# Tuning a nanobody against a DUF1540 domain

This site posed a problem of binding to a largely polar surface. The target, a DUF1540 domain-containing protein from Eubacteriales, offered acidic side chains, asparagines, serines and exposed backbone, with only a few hydrophobic groups among them. A binder had to replace the water around those polar groups with good partners of its own.

Target sequence: MANTNLKCSAHNCGYNNSGDCYAGGINVDGKNATTTSSTVCSSFIDKANGEFTNTSSSENCVCTENIKCEAYNCKYNENESCNADQVKINANNASCETFCSK

Starting nanobody (VHH): QVQLQESGGGLVQAGESLRLSCAASGGTSSLHTMGWFRQAPGKEREFVASIILKPGLTYAMDFVKGRFTISRDNSKNTLYLQMNSLKPEDTAVYYCAAGTRFRAPYRPENMDYWGQGTQVTVSS

Modelled complex:
Amino acid sequence: MANTNLKCSAHNCGYNNSGDCYAGGINVDGKNATTTSSTVCSSFIDKANGEFTNTSSSENCVCTENIKCEAYNCKYNENESCNADQVKINANNASCETFCSK
Amino acid sequence: QVQLQESGGGLVQAGESLRLSCAASGGTSSLHTMGWFRQAPGKEREFVASIILKPGLTYAMDFVKGRFTISRDNSKNTLYLQMNSLKPEDTAVYYCAAGTRFRAPYRPENMDYWGQGTQVTVSS
């Protein structure tokens, strides 16, 4: 069963296609974050910096199990994995809107 | 601990080609990114190209588009950089780097392992 549980509003990211993320996994930084604004998707690739030179045969949107999260203060963080049902990355700074402080 | 060893550098004339190799050993199953950086004298280390191992995408800077091709031999854990149409401004020490996280490949601070570097010199 393939369900999309990651949405991303950062449309300037090279992995973004209509709000879906086509990276094979993402990393969320924010070791000391206490709010969403101190988190960031560090997998973000700005379309303006360069370009992908091939197309991926990887077929998949990112699921929560492919999210590596260093925001240890988030209640959904379980051993650097995310156990939230859905994750949303915002457009402003590619921050995790799902972040919830413990 | 992952170890990276570059080879294939040297002195070439402008317009010629070189192929750089980077042999990776150790716990390479933990890697998510491998790539090439370069550092010219008096300049900061500069991103060239990378492979994002999941989902197998290759990513390169505009300044090398069409001239450099990054590839990987999965069976040998070896990363390659084919450099064609070399110019004197390509003269630099070329470094292989690898990272264990899904982080943007163009930032040196996102890389966990580095090789020793191989000198590429392009004469006019």
């Amino acid at each position: 069963m393939a369900n999309t549980n990651l949405k991303c509003s950062a449309h300037n990211c090279g992995y973004n296609n209509s709000g879906d993320c086509y990276a094979g996994g993402i990393n969320v930084d924010g070791k000391n974050a206490t709010t969403t604004s101190s988190t960031v998707c560090s997998s973000f690739i700005d379309k303006a910096n360069g370009e992908f030179t091939n197309t991926s045969s990887s077929e998949n949107c990112v699921c929560t199990e492919n999210i590596k999260c260093e925001a240890y203060n988030c209640k959904y963080n379980e051993n650097e994995s995310c156990n939230a049902d859905q994750v949303k990355i915002n457009a402003n700074n590619a921050s995790c809107e799902t972040f919830c402080s413990k | 601990q992952v170890q990276l060893q570059e080879s294939g550098g040297g002195l070439v004339q402008a317009g010629e080609s070189l192929r750089l190799s980077c042999a990776a050993s150790g716990g390479t199953s933990s890697l998510h990114t491998m790539g090439w950086f370069r550092q010219a004298p008096g300049k900061e280390r500069e991103f060239v190209a990378s492979i994002i191992l999941k989902p197998g995408l290759t990513y390169a800077m505009d300044f090398v588009k069409g001239r450099f091709t990054i590839s990987r031999d999965n069976s040998k854990n070896t990363l390659y950089l084919q450099m064609n149409s070399l110019k004197p401004e390509d003269t630099a020490v070329y470094y292989c780097a690898a990272g264990t996280r899904f982080r943007a490949p163009y930032r040196p601070e996102n890389m966990d392992y580095w090789g020793q570097g191989t000198q590429v010199t392009v004469s006019s």

All structures and outcomes were computed, with each effect judged by a prediction model's score for the interface and nothing measured in a lab. Residues are numbered sequentially along each chain, without an antibody numbering scheme.

At the start, the nanobody's CDR2 and adjoining framework lay along the target strand from Gly50 to Thr53, while CDR3 reached target Gly25 to Asp29, Ser42 to Ile45, Glu70 and Glu80. Every mutation was made in the binder and compared with the working design, meaning the best one so far.

## The CDR3 contacts and the CDR2 strand

Step 1 changed phenylalanine 102 to glutamate and tyrosine 106 to lysine, and the modelled interface deteriorated. In CDR3, Phe102 had rested on target Gly25 and Ile26, while Tyr106 had covered target Ile45 and hydrogen-bonded to the backbone of target Phe44. The variant could not be placed reliably. Trading two rings for charges may have cost packing, but neither mutation could be blamed alone.

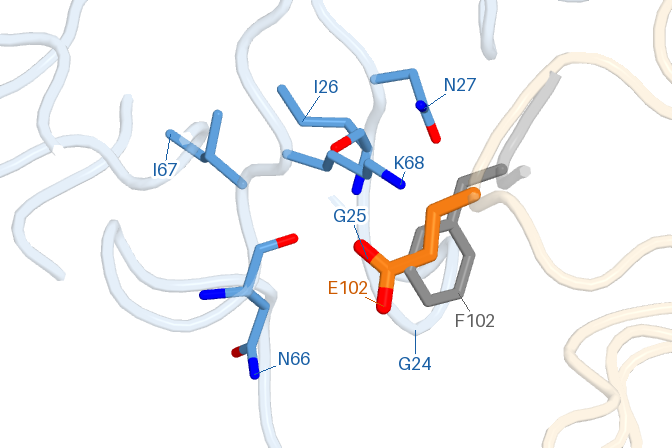
Phenylalanine 102 to glutamate near target Gly25, Ile26 and Lys68, with the old side chain gray, the new one orange and target residues blue. Each close-up shows one of several predicted models, with close polar atoms joined by dashes; a bond that most other predictions lack is treated as absent in the text.

Step 2, phenylalanine 102 to proline, left the score about level and was not kept. Proline preserved the packing on target Gly25 and Ile26 and the backbone hydrogen bond to target Ser43, and also touched target Asn27. An aromatic ring was apparently unnecessary for these contacts.

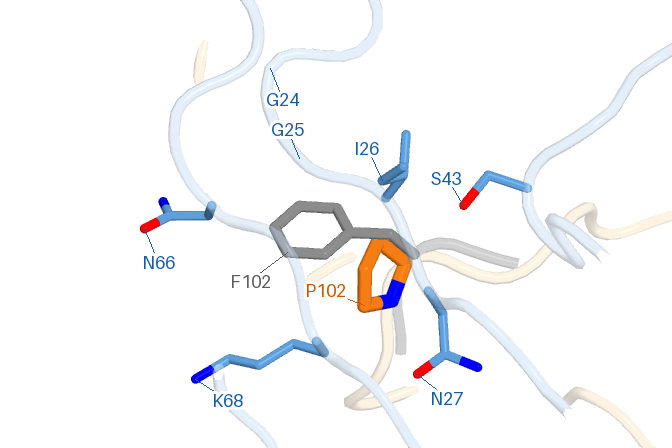
Phenylalanine 102 to proline beside target Gly25, Ile26, Asn27 and Ser43.

Step 3 combined tyrosine 59 to proline with tyrosine 106 to phenylalanine, and was predicted to bind worse. Tyr59 of CDR2 had lain across target Ile45, Gly50, Glu51 and Phe52, with a hydrogen bond to the Gly50 backbone. No dependable pose emerged. Proline fits poorly in a strand and phenylalanine lacks the hydroxyl of Tyr106, so either could have contributed.

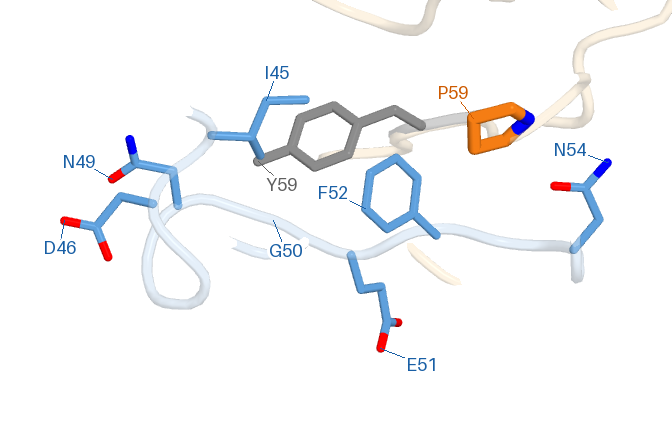
Tyrosine 59 to proline, laid onto the earlier pose, near target Ile45, Gly50 and Phe52.

In step 4, threonine 58 to leucine made little predicted difference, so threonine stayed. This CDR2 residue had hydrogen-bonded to target Thr53 and Asn54. Leucine gave up the side-chain bonds but kept the backbone pairing with Thr53 and packed against target Thr55. The pairing plausibly mattered more than the hydroxyl.

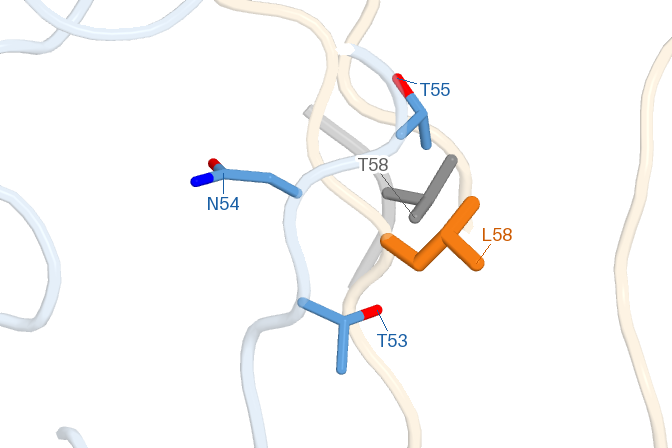
Threonine 58 to leucine alongside target Thr53, Asn54 and Thr55.

Step 5, arginine 103 to threonine, was expected to hurt. From CDR3, Arg103 had stretched over target Asn27 and Ser42 to form salt bridges with target Asp29 and Glu70. With threonine, the model found no convincing arrangement, probably because a short, neutral side chain could neither reach nor complement those acids.

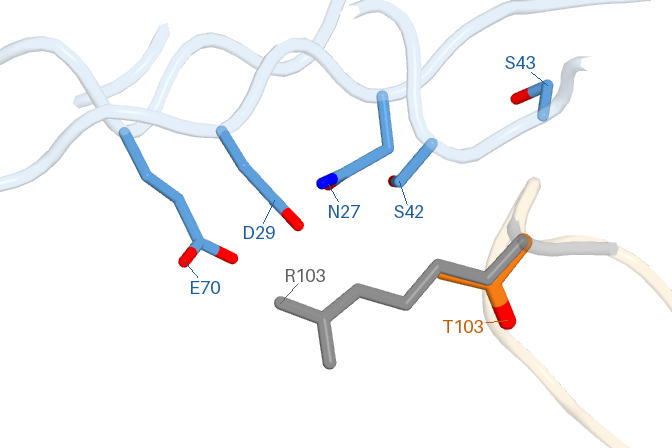
Arginine 103 to threonine near target Asn27, Asp29, Ser42 and Glu70.

Step 6 paired tyrosine 59 to arginine with alanine 104 to arginine, and proved inferior by the score. The ring over target Ile45 and Phe52 was gone, and a bulky residue now stood where Ala104 had paired its backbone with target Ser42. The binding mode became uncertain. Whichever mutation was responsible, adding positive charge against an acidic target was not enough.

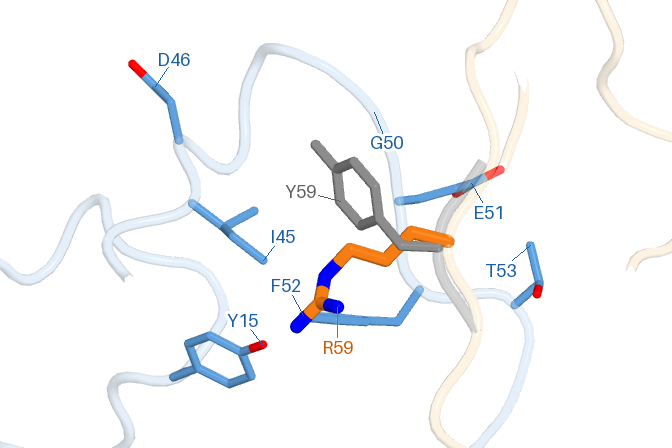
Tyrosine 59 to arginine, overlaid on the earlier pose, among target Ile45, Asp46, Glu51 and Phe52.

Step 7 took isoleucine 52 to serine and arginine 103 to asparagine, giving what was expected to be a weaker binder. Ile52 of CDR2 had only grazed target Tyr15, Ile45 and Phe52, whereas Arg103 had bridged two target acids. No pose could be trusted. Losing those salt bridges was the likelier cause, given step 5, though the serine was never tested alone.

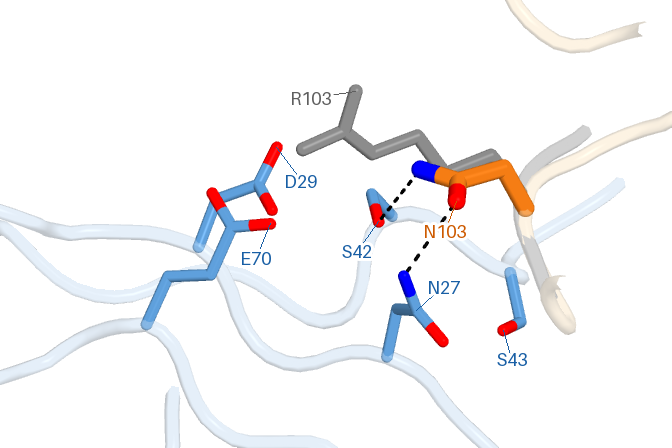
Arginine 103 to asparagine facing target Asp29, Ser42 and Glu70.

With tyrosine 59 to valine in step 8, the modelled interface deteriorated. Valine is hydrophobic and comfortable in strands, yet the complex no longer settled into a credible pose. This single mutation suggested that the position needed more than a greasy group: probably the ring's reach across target Ile45 and Phe52, and perhaps its hydroxyl.

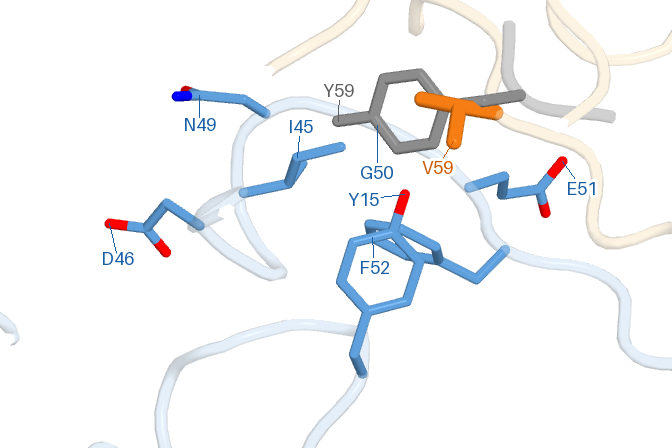
Tyrosine 59 to valine near target Ile45, Gly50, Glu51 and Phe52.

## The CDR2 loop and its neighbours

Step 9, lysine 54 to arginine, was essentially neutral by the score and was set aside. Both side chains merely brushed target Gly24, so exchanging one positive group for another had little to act on.

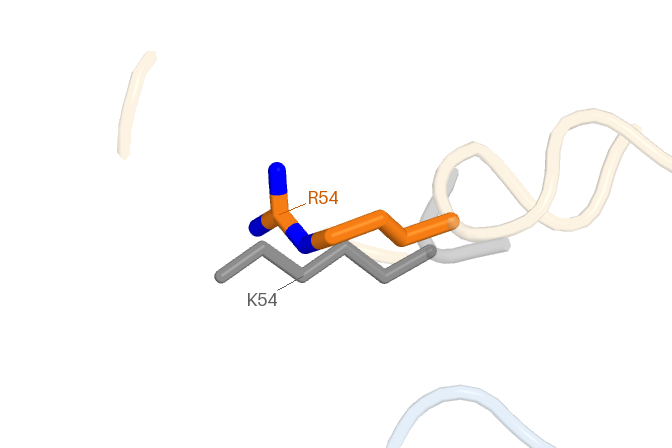
Lysine 54 to arginine, with no target residue close enough to be drawn.

Step 10 changed proline 55 to alanine and glycine 56 to arginine, and the modelled interface improved. Pro55 had skimmed the target loop at Tyr22 to Gly24, whereas alanine packed on target Ala23. Gly56 had made a backbone hydrogen bond to target Asn54, while arginine paired with the backbone of target Thr55 and leaned on target Asn60, in a helix. The loop seemed to sit more closely, although this step could not divide the credit. Both mutations entered the working design.

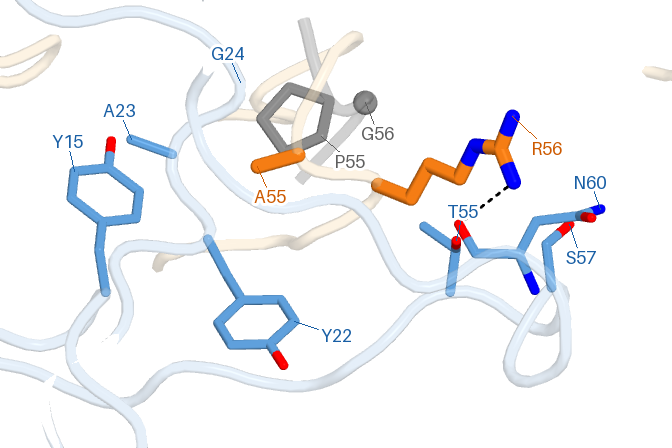
Proline 55 to alanine and glycine 56 to arginine beside target Ala23, Thr55 and Asn60.

Step 11, tyrosine 59 to glutamate together with arginine 101 to serine, was predicted to bind worse. It removed both the ring over target Ile45 and Phe52 and the salt bridge from CDR3's Arg101 to target Glu70, and the pose was left unresolved. An acid near target Asp46 and Glu51 might also have been repelled, but these effects could not be separated.

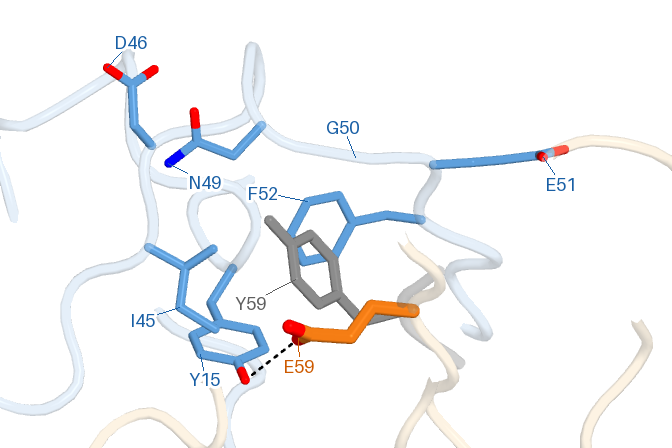
Tyrosine 59 to glutamate near target Ile45, Asp46, Glu51 and Phe52.

Leucine 57 to tyrosine, in step 12, scored much like the working design and was not adopted. Both residues packed on target Tyr15, Phe52 and Asn54. This partly aromatic patch seemed to have room for a ring without rewarding it.

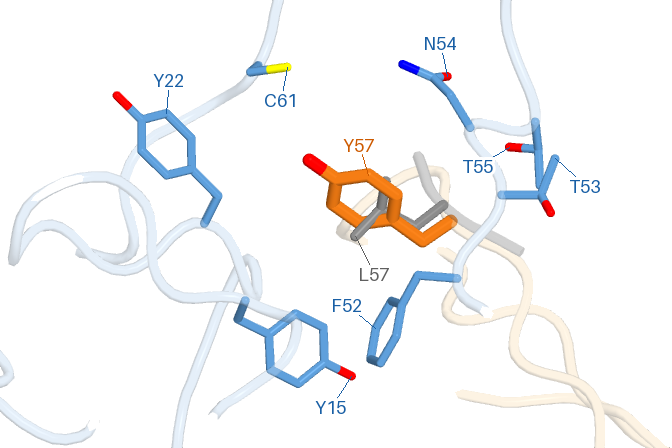
Leucine 57 to tyrosine against target Tyr15, Phe52 and Asn54.

Step 13, leucine 57 to histidine, was expected to give a far weaker binder. The packing on target Tyr15, Phe52 and Asn54 gave way to an unreliable model of the complex. Since tyrosine had fitted, size was an unlikely cause. Histidine's more polar ring may have been costly to bury there.

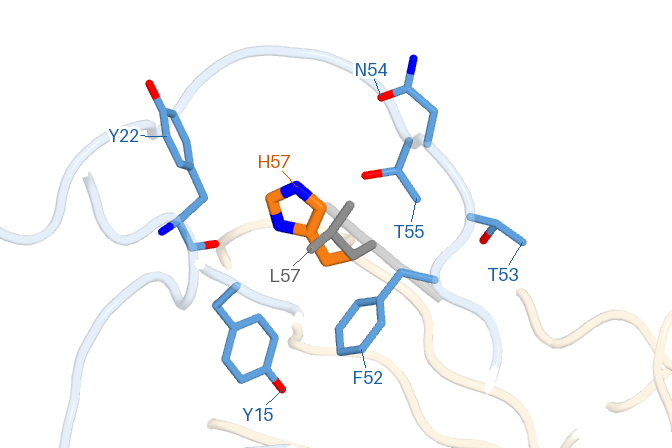
Leucine 57 to histidine near target Tyr15, Tyr22 and Phe52.

Step 14 reverted arginine 56 to glycine and came out inferior by the score. The backbone bond returned from target Thr55 to target Asn54, binder Ala55 shifted from target Ala23 to Asn60, and binder Lys65 lost a salt bridge with target Glu51. This isolated a benefit of Arg56, which stayed. It had made no salt bridge itself, so it may have worked through packing or by restraining a loop that glycine left flexible.

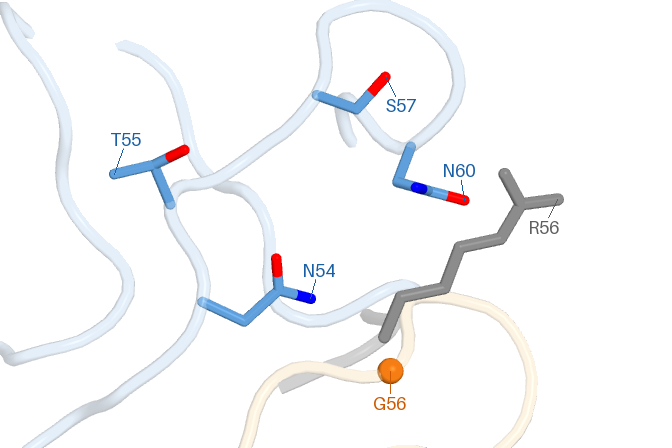
Arginine 56 to glycine beside target Asn54, Thr55 and Asn60.

Step 15 introduced arginine 56 to lysine and tyrosine 59 to tryptophan, a pair expected to hurt. Arg56 had engaged target Thr55 and Asn60, and Tyr59 target Ile45, Gly50 and Phe52, but the variant had no well-defined placement. Tryptophan may have been the wrong shape for that surface, or lysine a poor substitute for arginine, even though charge and aromaticity were both conserved.

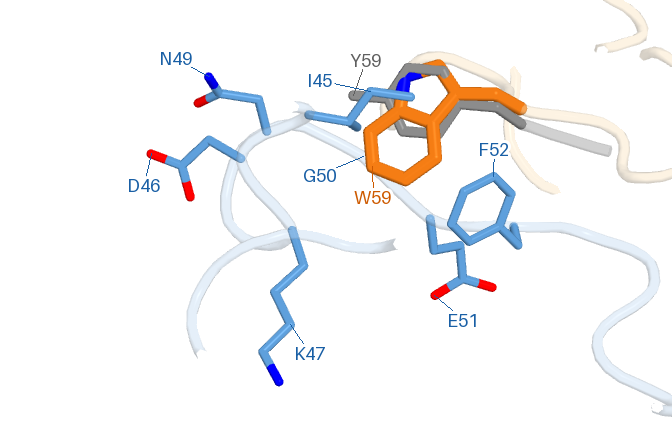
Tyrosine 59 to tryptophan among target Ile45, Gly50, Glu51 and Phe52.

## Binder positions 102, 57 and 106

Step 16, phenylalanine 102 to tyrosine, was predicted to bind better and joined the working design. Tyrosine retained the packing on target Gly25, Ile26 and Asn66 and the backbone bond to target Ser43, while extending to target Asn27 and Lys68. Its hydroxyl plausibly suited these polar neighbours, although it formed no new hydrogen bond in the model.

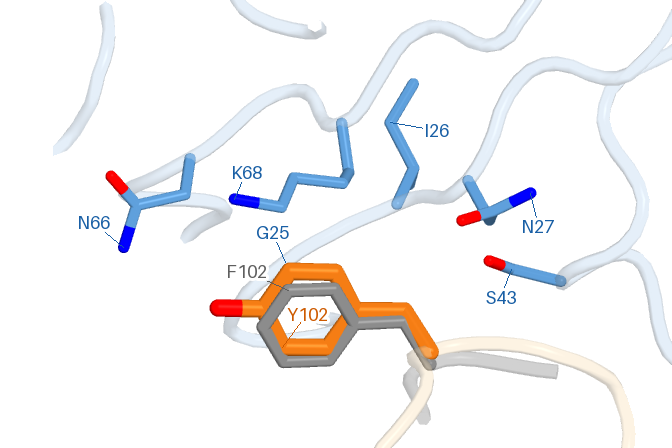
Phenylalanine 102 to tyrosine near target Ile26, Asn27, Asn66 and Lys68.

Step 17 changed leucine 57 to isoleucine and tyrosine 106 to asparagine, and was superior by the score. Isoleucine kept target Tyr15 and Asn54, left Phe52, and picked up Ala23 and Asn60. The backbones of binder Ala55 and Arg56 gained hydrogen bonds to target Asn60 and Asn54 respectively, as Arg56 lost its backbone pairing with target Thr55. Asn106 made only glancing contact with target Ile45, where tyrosine had packed. Reseating of CDR2 could explain the gain, but neither mutation was isolated, and both were carried forward.

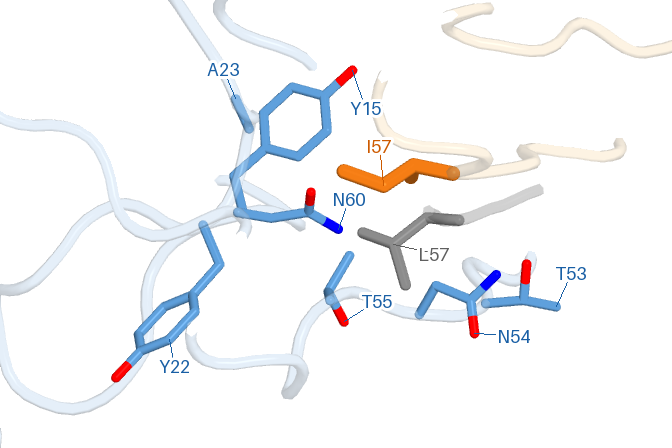
Leucine 57 to isoleucine beside target Tyr15, Ala23, Asn54 and Asn60.

Step 18, tyrosine 102 to aspartate, was expected to help and was kept. By then Tyr102 packed only on target Gly25 and Ile26, with the backbone bond to target Ser43, and aspartate did the same. Elsewhere, binder Ile57 gained contact with target Thr55. Target Lys68 was nearby but formed no salt bridge with the aspartate, so the contacts did not really explain the improvement.

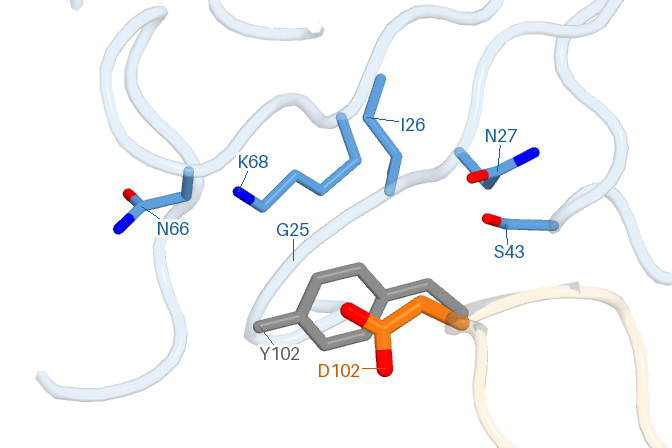
Tyrosine 102 to aspartate near target Gly25, Ile26, Ser43 and Lys68.

## The complete interface

The design from step 18 was the best overall, with a confidently modelled interface and predicted binding far better than at the start. It differed from the starting nanobody at Ala55, Arg56, Ile57, Asp102 and Asn106.

Final sequence: QVQLQESGGGLVQAGESLRLSCAASGGTSSLHTMGWFRQAPGKEREFVASIILKARITYAMDFVKGRFTISRDNSKNTLYLQMNSLKPEDTAVYYCAAGTRDRAPNRPENMDYWGQGTQVTVSS

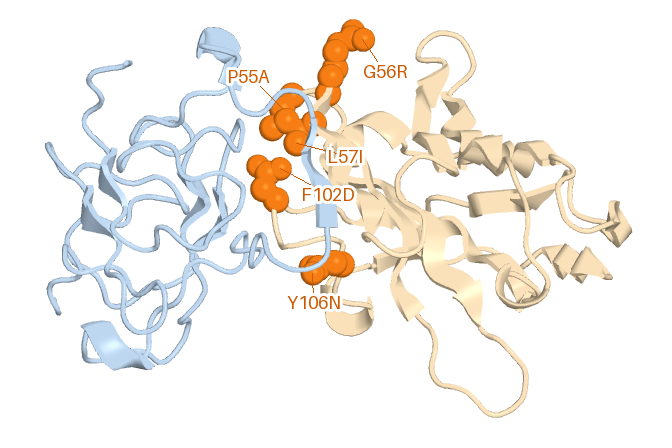
The whole final complex, with the target pale blue, the binder pale orange and side chains that differ from the start as orange spheres.

The predictions favored a binder built on backbone pairing: Thr58 with target Thr53, Ala60 with target Glu51, and Ala104 with target Ser42. Two side chains stood out as worth preserving. Tyr59 covered target Ile45 and Phe52, and every variant lacking it scored worse, though only valine was tested alone. Arg103 supplied a long, positive side chain for target Asp29 and Glu70. Arg101 also paired with target Glu70 and Glu80, but its importance was never isolated.

In the CDR2 loop, the models preferred arginine over glycine at 56 and a largely hydrophobic side chain at 57, against target Tyr15. Binder positions 54 and 58 tolerated the substitutions tried. Position 102 kept its backbone bond to target Ser43 with very different side chains, and favored tyrosine over phenylalanine and, later, aspartate over tyrosine. The best design needed no ring at 106.

The predictions argued most clearly against shrinking Tyr59, replacing Arg103 with a short neutral residue, returning to glycine at 56, and putting histidine at 57.